# Side-chain replacements in a nanobody against FlgA

The target is the flagella basal body P-ring formation protein FlgA from Burkholderiaceae.

Target sequence: MQGTYYVAARALSPGEVLTAADLVAHDGDLTQLPLAIITDPGQAVGGTSLVRVAAGLPLRQDMLRSASSVTIGQTVRVVAAGKGFTISSEGSVMNNAGPGQQVRVRLAAGQIVTAVVKDSGTVEIPL

Starting nanobody, numbered sequentially along the chain: QVKLEESGGGLVQAGGSLRLSCAASGRTSSIRVMGWFRQTPGKERELVAAIVVRVNFPHYADSVKGRFTISRDNAKSTVYLQMNSLKPEDTAVYYCAAYQKRDDRNYWGPGTQVTVSS

Predicted starting complex, target first:
Amino acid sequence: MQGTYYVAARALSPGEVLTAADLVAHDGDLTQLPLAIITDPGQAVGGTSLVRVAAGLPLRQDMLRSASSVTIGQTVRVVAAGKGFTISSEGSVMNNAGPGQQVRVRLAAGQIVTAVVKDSGTVEIPL
Amino acid sequence: QVKLEESGGGLVQAGGSLRLSCAASGRTSSIRVMGWFRQTPGKERELVAAIVVRVNFPHYADSVKGRFTISRDNAKSTVYLQMNSLKPEDTAVYYCAAYQKRDDRNYWGPGTQVTVSS
Repeated sequence: MQGTYYVAARALSPGEVLTAADLVAHDGDLTQLPLAIITDPGQAVGGTSLVRVAAGLPLRQDMLRSASSVTIGQTVRVVAAGKGFTISSEGSVMNNAGPGQQVRVRLAAGQIVTAVVKDSGTVEIPL
Repeated sequence: QVKLEESGGGLVQAGGSLRLSCAASGRTSSIRVMGWFRQTPGKERELVAAIVVRVNFPHYADSVKGRFTISRDNAKSTVYLQMNSLKPEDTAVYYCAAYQKRDDRNYWGPGTQVTVSS
């Protein structure tokens, strides 16, 4: 499976915030790359490196905390939307997750729901 | 393809309670949201309460929070609206609505009148 992935343009230390200049696009066979490889620069830019990353190393999502991520204990807006229905409430995040990833959220009534991260403040229950 | 029928409306004194029911029939397996809207003469229809049926996730308009409770019978495509501490401003026609994912459209009931007297 051919596609674009991103490698570190330079060595990255834990705690560093990535910019677009820190990513280099490569084309290659994605099946030969580590799991959770970053294929969209939006998954990385603005994020924080969690580990030391050597220059040239393919970037993985588990190496970074995304700018649009949610973290355990964070209060988020939980939304569900249909035609004419706009439903929202607040909940507490139960696992760290980045955009597009699943997250478990405890609602005010105590129930736990599974949602998808939309951004750093919003998660969505798929209808 | 989905039919909704409300019941439980009527006349009640301020401070009183009513419980509305909405039964769905037809192709109900794809209903994802059910809820209640209300309309007074001269005003737009407004959302009162809704529930995401798969996860029992309720939502309330600010004007009814703490007074109204939406619930669903897990075994049926039926939702209830328990209306407590009713005020004259709650007087309206209450409509049940359902969002069906298969058709990507809303279905509506004919409405039931709730009248709250001073």

All structures and outcomes below are predictions from a structural model, and none has been checked by experiment.

## The surface around target Phe85 and Lys83

The first mutant combines Ala50Tyr in CDR2 with Asn106Val in CDR3. Judged against the reference (the best design so far, here the starting one), it confers greatly diminished predicted binding. In the reference, binder Ala50 lies against target Phe85 and Ile87, and binder Asn106 hydrogen-bonds to the backbone of target Lys83. The mutant cannot be placed reliably, so crowding by tyrosine and loss of that bond are only possible causes.

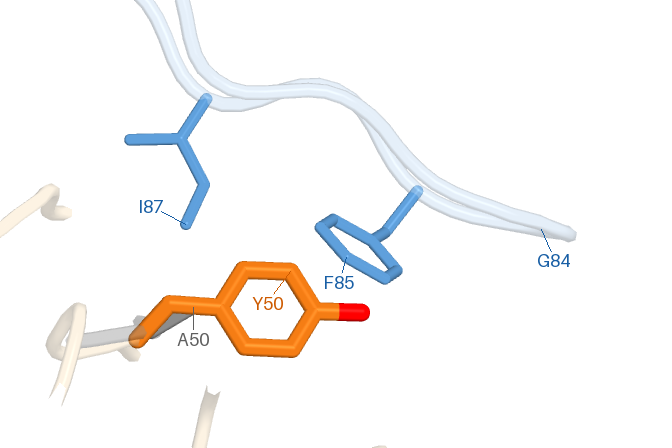
Ala50Tyr near target Gly84, Phe85 and Ile87, with the old side chain gray, the new one orange and target residues blue. Only one of the repeated predictions is pictured each time, with dashes for its possible hydrogen bonds; only those that persist from model to model count as bonds in the text.

For Ala50Trp with Tyr99Leu, the computed outcome is a large loss of binding. Binder Tyr99, in CDR3, normally rests against target Lys83 and Phe85. No dependable binding geometry emerges, but tryptophan may overfill the space at position 50, while leucine offers less surface than the aromatic ring.

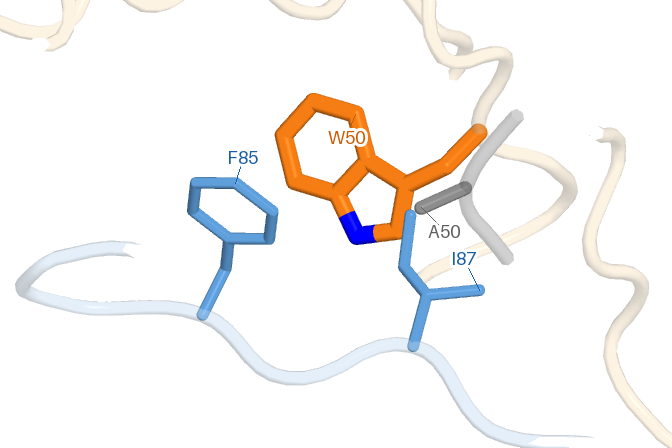
Ala50Trp beside target Phe85 and Ile87.

Applied to this binder, Pro58Thr and Arg105Glu are predicted to be beneficial. Neither original residue makes a steady contact. Binder Thr58 only grazes target Ser89, whereas binder Glu105 forms a salt bridge with target Lys83. Exchanging a positive charge for a negative one near a lysine is the likelier explanation, although the pair is not separated. This mutant becomes the reference.

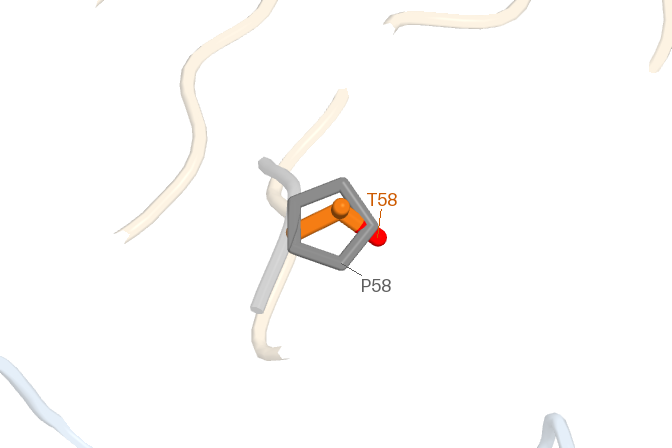
Pro58Thr, with no target residue near enough to be drawn.

## The target strands and the adjoining loop

What Phe57Asn and Thr58Asn produce is weaker modelled binding. Binder Phe57, in CDR2, covers a largely hydrophobic patch that includes target Val78, Ala80, Ile87, Leu107 and Ile125. Asparagine hydrogen-bonds to target Ser89 but packs only against Leu107, probably a poor exchange for the buried nonpolar surface. Binder position 58 remains peripheral, and the reference stands.

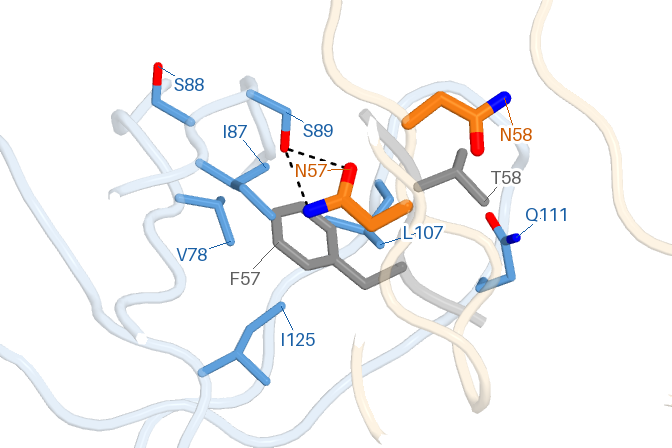
Phe57Asn and Thr58Asn with target Val78, Ile87, Ser88, Ser89, Leu107, Gln111 and Ile125.

With Tyr99Phe and Glu105Tyr, the binder is expected to bind far less tightly. One replacement removes the hydroxyl from a ring touching target Gly82, Lys83, Phe85 and Leu127, and the other removes the charge paired with Lys83. Either could matter, and there is no trustworthy complex to inspect.

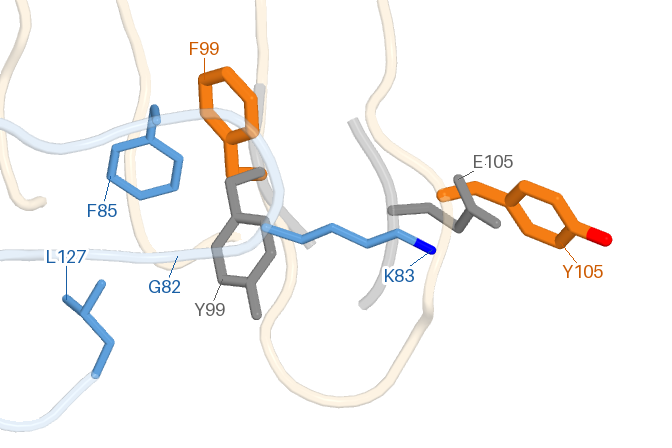
Tyr99Phe and Glu105Tyr with target Gly82, Lys83, Phe85 and Leu127.

Judged against the reference, Val33Ile with Asn106Thr confers improved predicted binding. Both positions keep their partners: binder Ile33, in CDR1, touches target Phe85 and Leu127, and binder Thr106 hydrogen-bonds to the backbone of target Lys83. Meanwhile binder Phe37, Leu47 and Ala50 come into contact with target Phe85, which suggests a closer fit around that ring. Both replacements are carried forward.

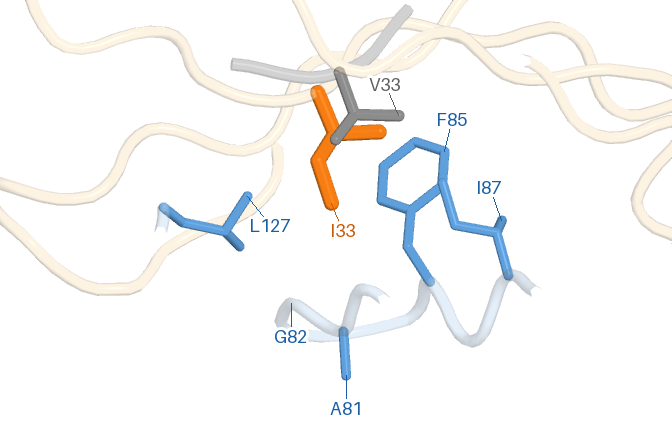
Val33Ile among target Ala81, Gly82, Phe85, Ile87 and Leu127.

The modelled outcome of Gly35Leu with Asn56Val is a loss of binding. Binder Leu35 presses on target Phe85, which glycine hardly reached, but binder Phe37, Leu47 and Ala50 lose that ring, as though displaced. Binder Val56 touches target Gln111 without the backbone hydrogen bond that asparagine made. Either change may be responsible, and neither is kept.

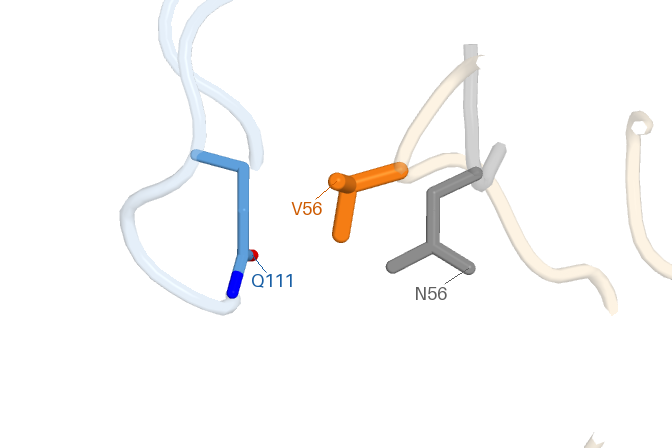
Asn56Val beside target Gln111.

Together, Ile33Val and Tyr99Gln are predicted to be strongly detrimental. Binder Val33 keeps the same partners as isoleucine. Binder Gln99 gains a hydrogen bond to the backbone of target Lys83 but no longer reaches target Leu127. The binder also loses its Glu105 salt bridge and the bond from its Lys101 to the target Leu127 backbone. Since valine served in earlier references, the missing aromatic ring is the stronger suspect.

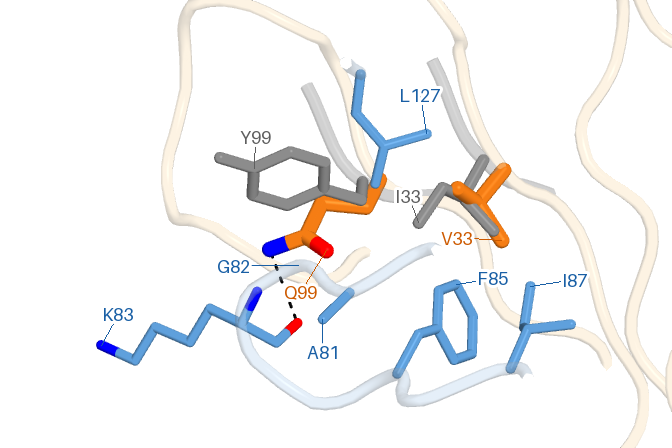
Tyr99Gln and Ile33Val with target Ala81, Gly82, Lys83, Phe85, Ile87 and Leu127.

What Arg32Lys and Phe57Met produce is tighter computed binding. Binder Lys32 lies against target Leu127, as arginine did. Binder Met57 retains target Val78, Ser89, Leu107 and Ile125 while giving up Ala80, Ile87 and Ser88. Nearby, binder Ile33 reaches target Ile87, binder Arg54 hydrogen-bonds to the target Pro126 backbone, and the backbone of binder Val55 bonds to target Gln111. A flexible hydrophobic side chain may let CDR2 settle more favorably. This mutant is the new reference.

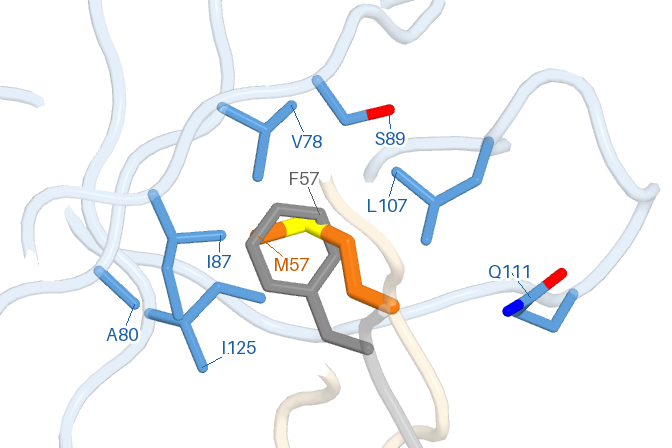
Phe57Met with target Val78, Ala80, Ile87, Ser89, Leu107, Gln111 and Ile125.

## Packing against target Phe85, Ile87 and Leu127

With Ala50Tyr and Tyr99Trp, the binder is predicted to bind much less tightly. Both replacements enlarge side chains that already touch target Phe85. Overcrowding is plausible, although the mutant's position on the target is too uncertain to show it.

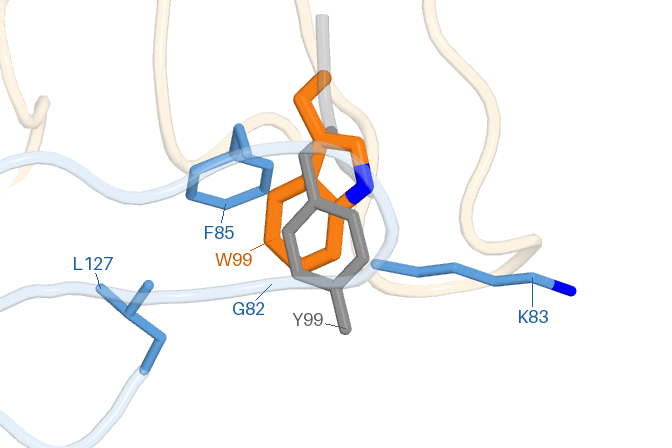
Tyr99Trp with target Gly82, Lys83, Phe85 and Leu127.

Relative to the reference, Gly35Asp with Ala50Phe confers sharply diminished modelled binding. Again no reliable arrangement is found. Both original residues are very small and sit by target Phe85, where aspartate might bury a charge and phenylalanine might collide with the ring.

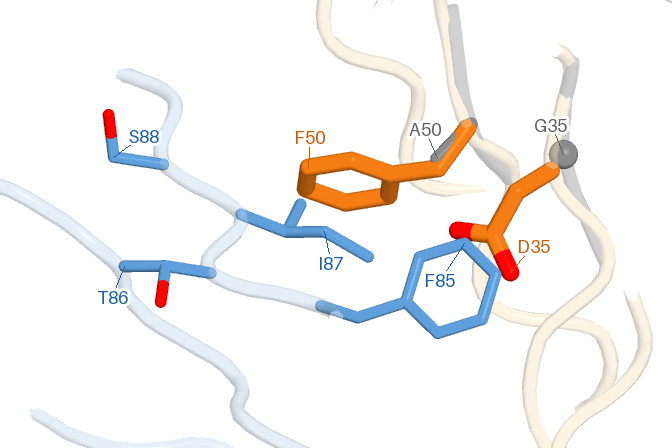
Ala50Phe and Gly35Asp, laid onto the earlier design's pose, with target Phe85, Thr86, Ile87 and Ser88.

For Ala50Leu with Asp104Gly, the predicted outcome is a large loss. Binder Leu50 still touches target Phe85 and Ile87, but binder Leu47 and Ala97 lose contact with Phe85. Binder position 104 only brushes target Lys83 with either residue. Even an aliphatic enlargement at position 50 may disturb its neighbors, though glycine could also loosen CDR3.

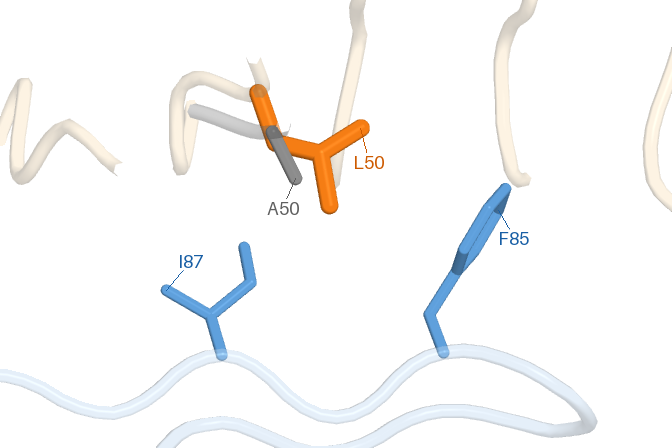
Ala50Leu beside target Phe85 and Ile87.

Applied to the reference, Lys32Val and Ala97Met are predicted to be roughly neutral. Binder Val32 maintains the contact with target Leu127, and binder Met97 that with target Phe85. Elsewhere some packing on these two residues is lost, while binder Met57 gains target Ile87, perhaps in compensation. The reference is retained.

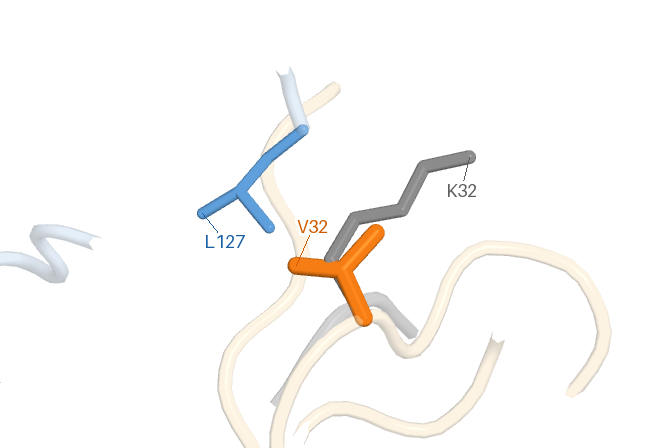
Lys32Val beside target Leu127.

What Tyr99Trp and Lys101Thr produce is far weaker computed binding. Binder Trp99 keeps target Phe85 but loses Gly82, Lys83 and Leu127. Binder Thr101 makes neither the packing contact nor the backbone bond that lysine made with target Leu127. The links from binder Glu105 and Thr106 to target Lys83 also disappear, suggesting that much of CDR3 disengages.

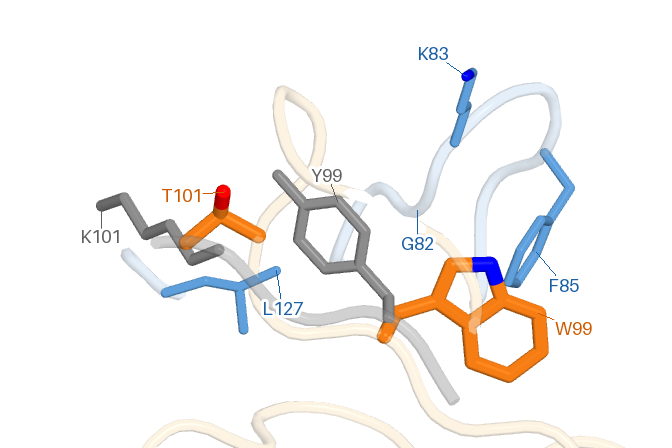
Tyr99Trp and Lys101Thr with target Gly82, Lys83, Phe85 and Leu127.

With Ile33Phe and Asp104Glu, the binder is expected to hold the target far less tightly. Binder Phe33 adds contacts with target Ala80, Ala81 and Gly82, yet binder Leu47, Ala50 and Ala97 all lose target Phe85. Binder Glu104 stays at the fringe of target Lys83. The larger ring may prop the surfaces apart, gaining contacts at its neighbors' expense.

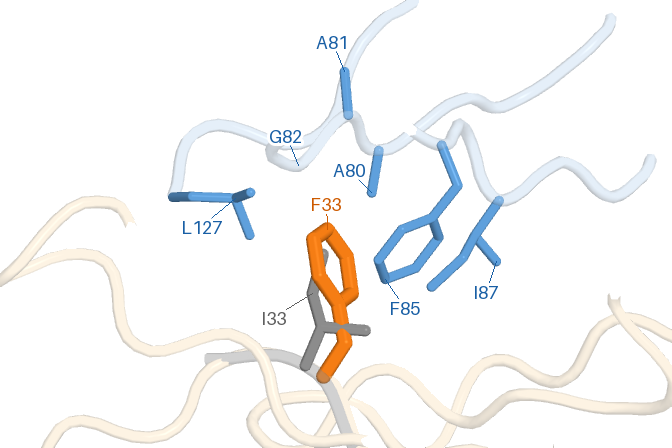
Ile33Phe among target Ala80, Ala81, Gly82, Phe85, Ile87 and Leu127.

## The edge near target Gln111 and Val113

Judged against the reference, Val55Ala with Thr58Ile confers essentially no change in predicted binding. Binder Ala55 gives up packing on target Val113 but preserves the backbone bond to target Gln111, and binder position 58 still only skims target Ser88 and Ser89. Neither side chain seems critical, and the replacements are not adopted.

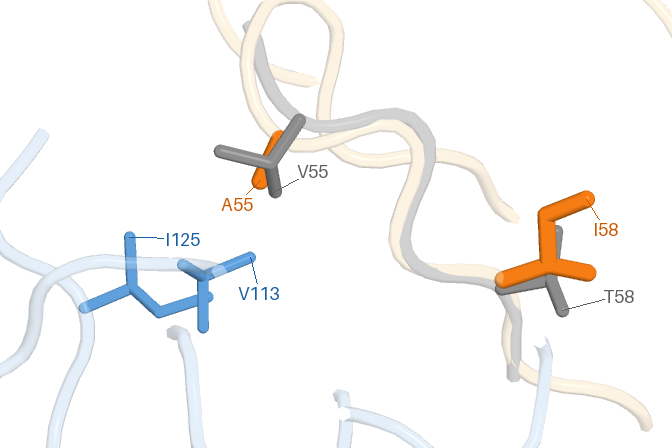
Val55Ala and Thr58Ile with target Val113 and Ile125.

The computed outcome of Ser30Gly with Asn56Gly is no appreciable change. Binder position 30 has no lasting contact before or after. Binder Gly56 keeps its bond to target Gln111, as a backbone interaction allows, although binder Val55 loses its own. The reference stays as it is.

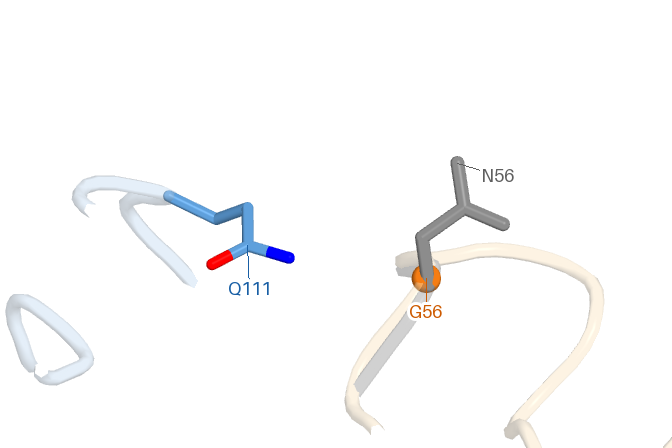
Asn56Gly beside target Gln111.

## The interface as a whole

The best design carries Arg32Lys, Val33Ile, Phe57Met, Pro58Thr, Arg105Glu and Asn106Thr. It is predicted to bind far better than the starting nanobody, and its interface is modelled with moderate confidence.

Final sequence: QVKLEESGGGLVQAGGSLRLSCAASGRTSSIKIMGWFRQTPGKERELVAAIVVRVNMTHYADSVKGRFTISRDNAKSTVYLQMNSLKPEDTAVYYCAAYQKRDDETYWGPGTQVTVSS

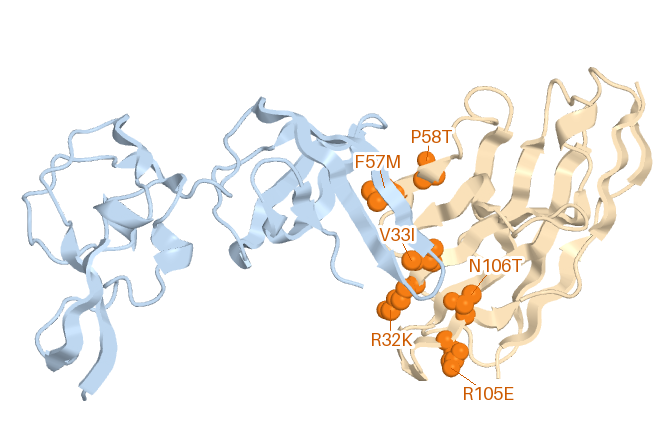
The whole final complex, with the target pale blue, the binder pale orange and side chains that differ from the start as orange spheres.

The predictions favor a close hydrophobic fit around target Phe85, supplied by binder Ile33, Phe37, Leu47, Ala50, Ala97 and Tyr99. At target Lys83, they favor an acidic residue at binder position 105 and a small hydrogen-bonding one at 106, while binder Lys101 holds target Leu127. On the target strands, they favor a flexible nonpolar side chain at binder position 57, supported by backbone bonds from positions 55 and 56 and by binder His59, which packs against target Ile87 and bonds to the Ser88 backbone. Binder positions 30, 32, 55, 58 and 97 appear more tolerant.

The predictions disfavor an aromatic ring at binder position 33, enlargement of Gly35 or Ala50, a small polar residue at 57, and replacement of Tyr99 or Lys101. Because every mutant carries two replacements, these preferences remain inferences, best supported by the repeated results at Ala50 and Tyr99.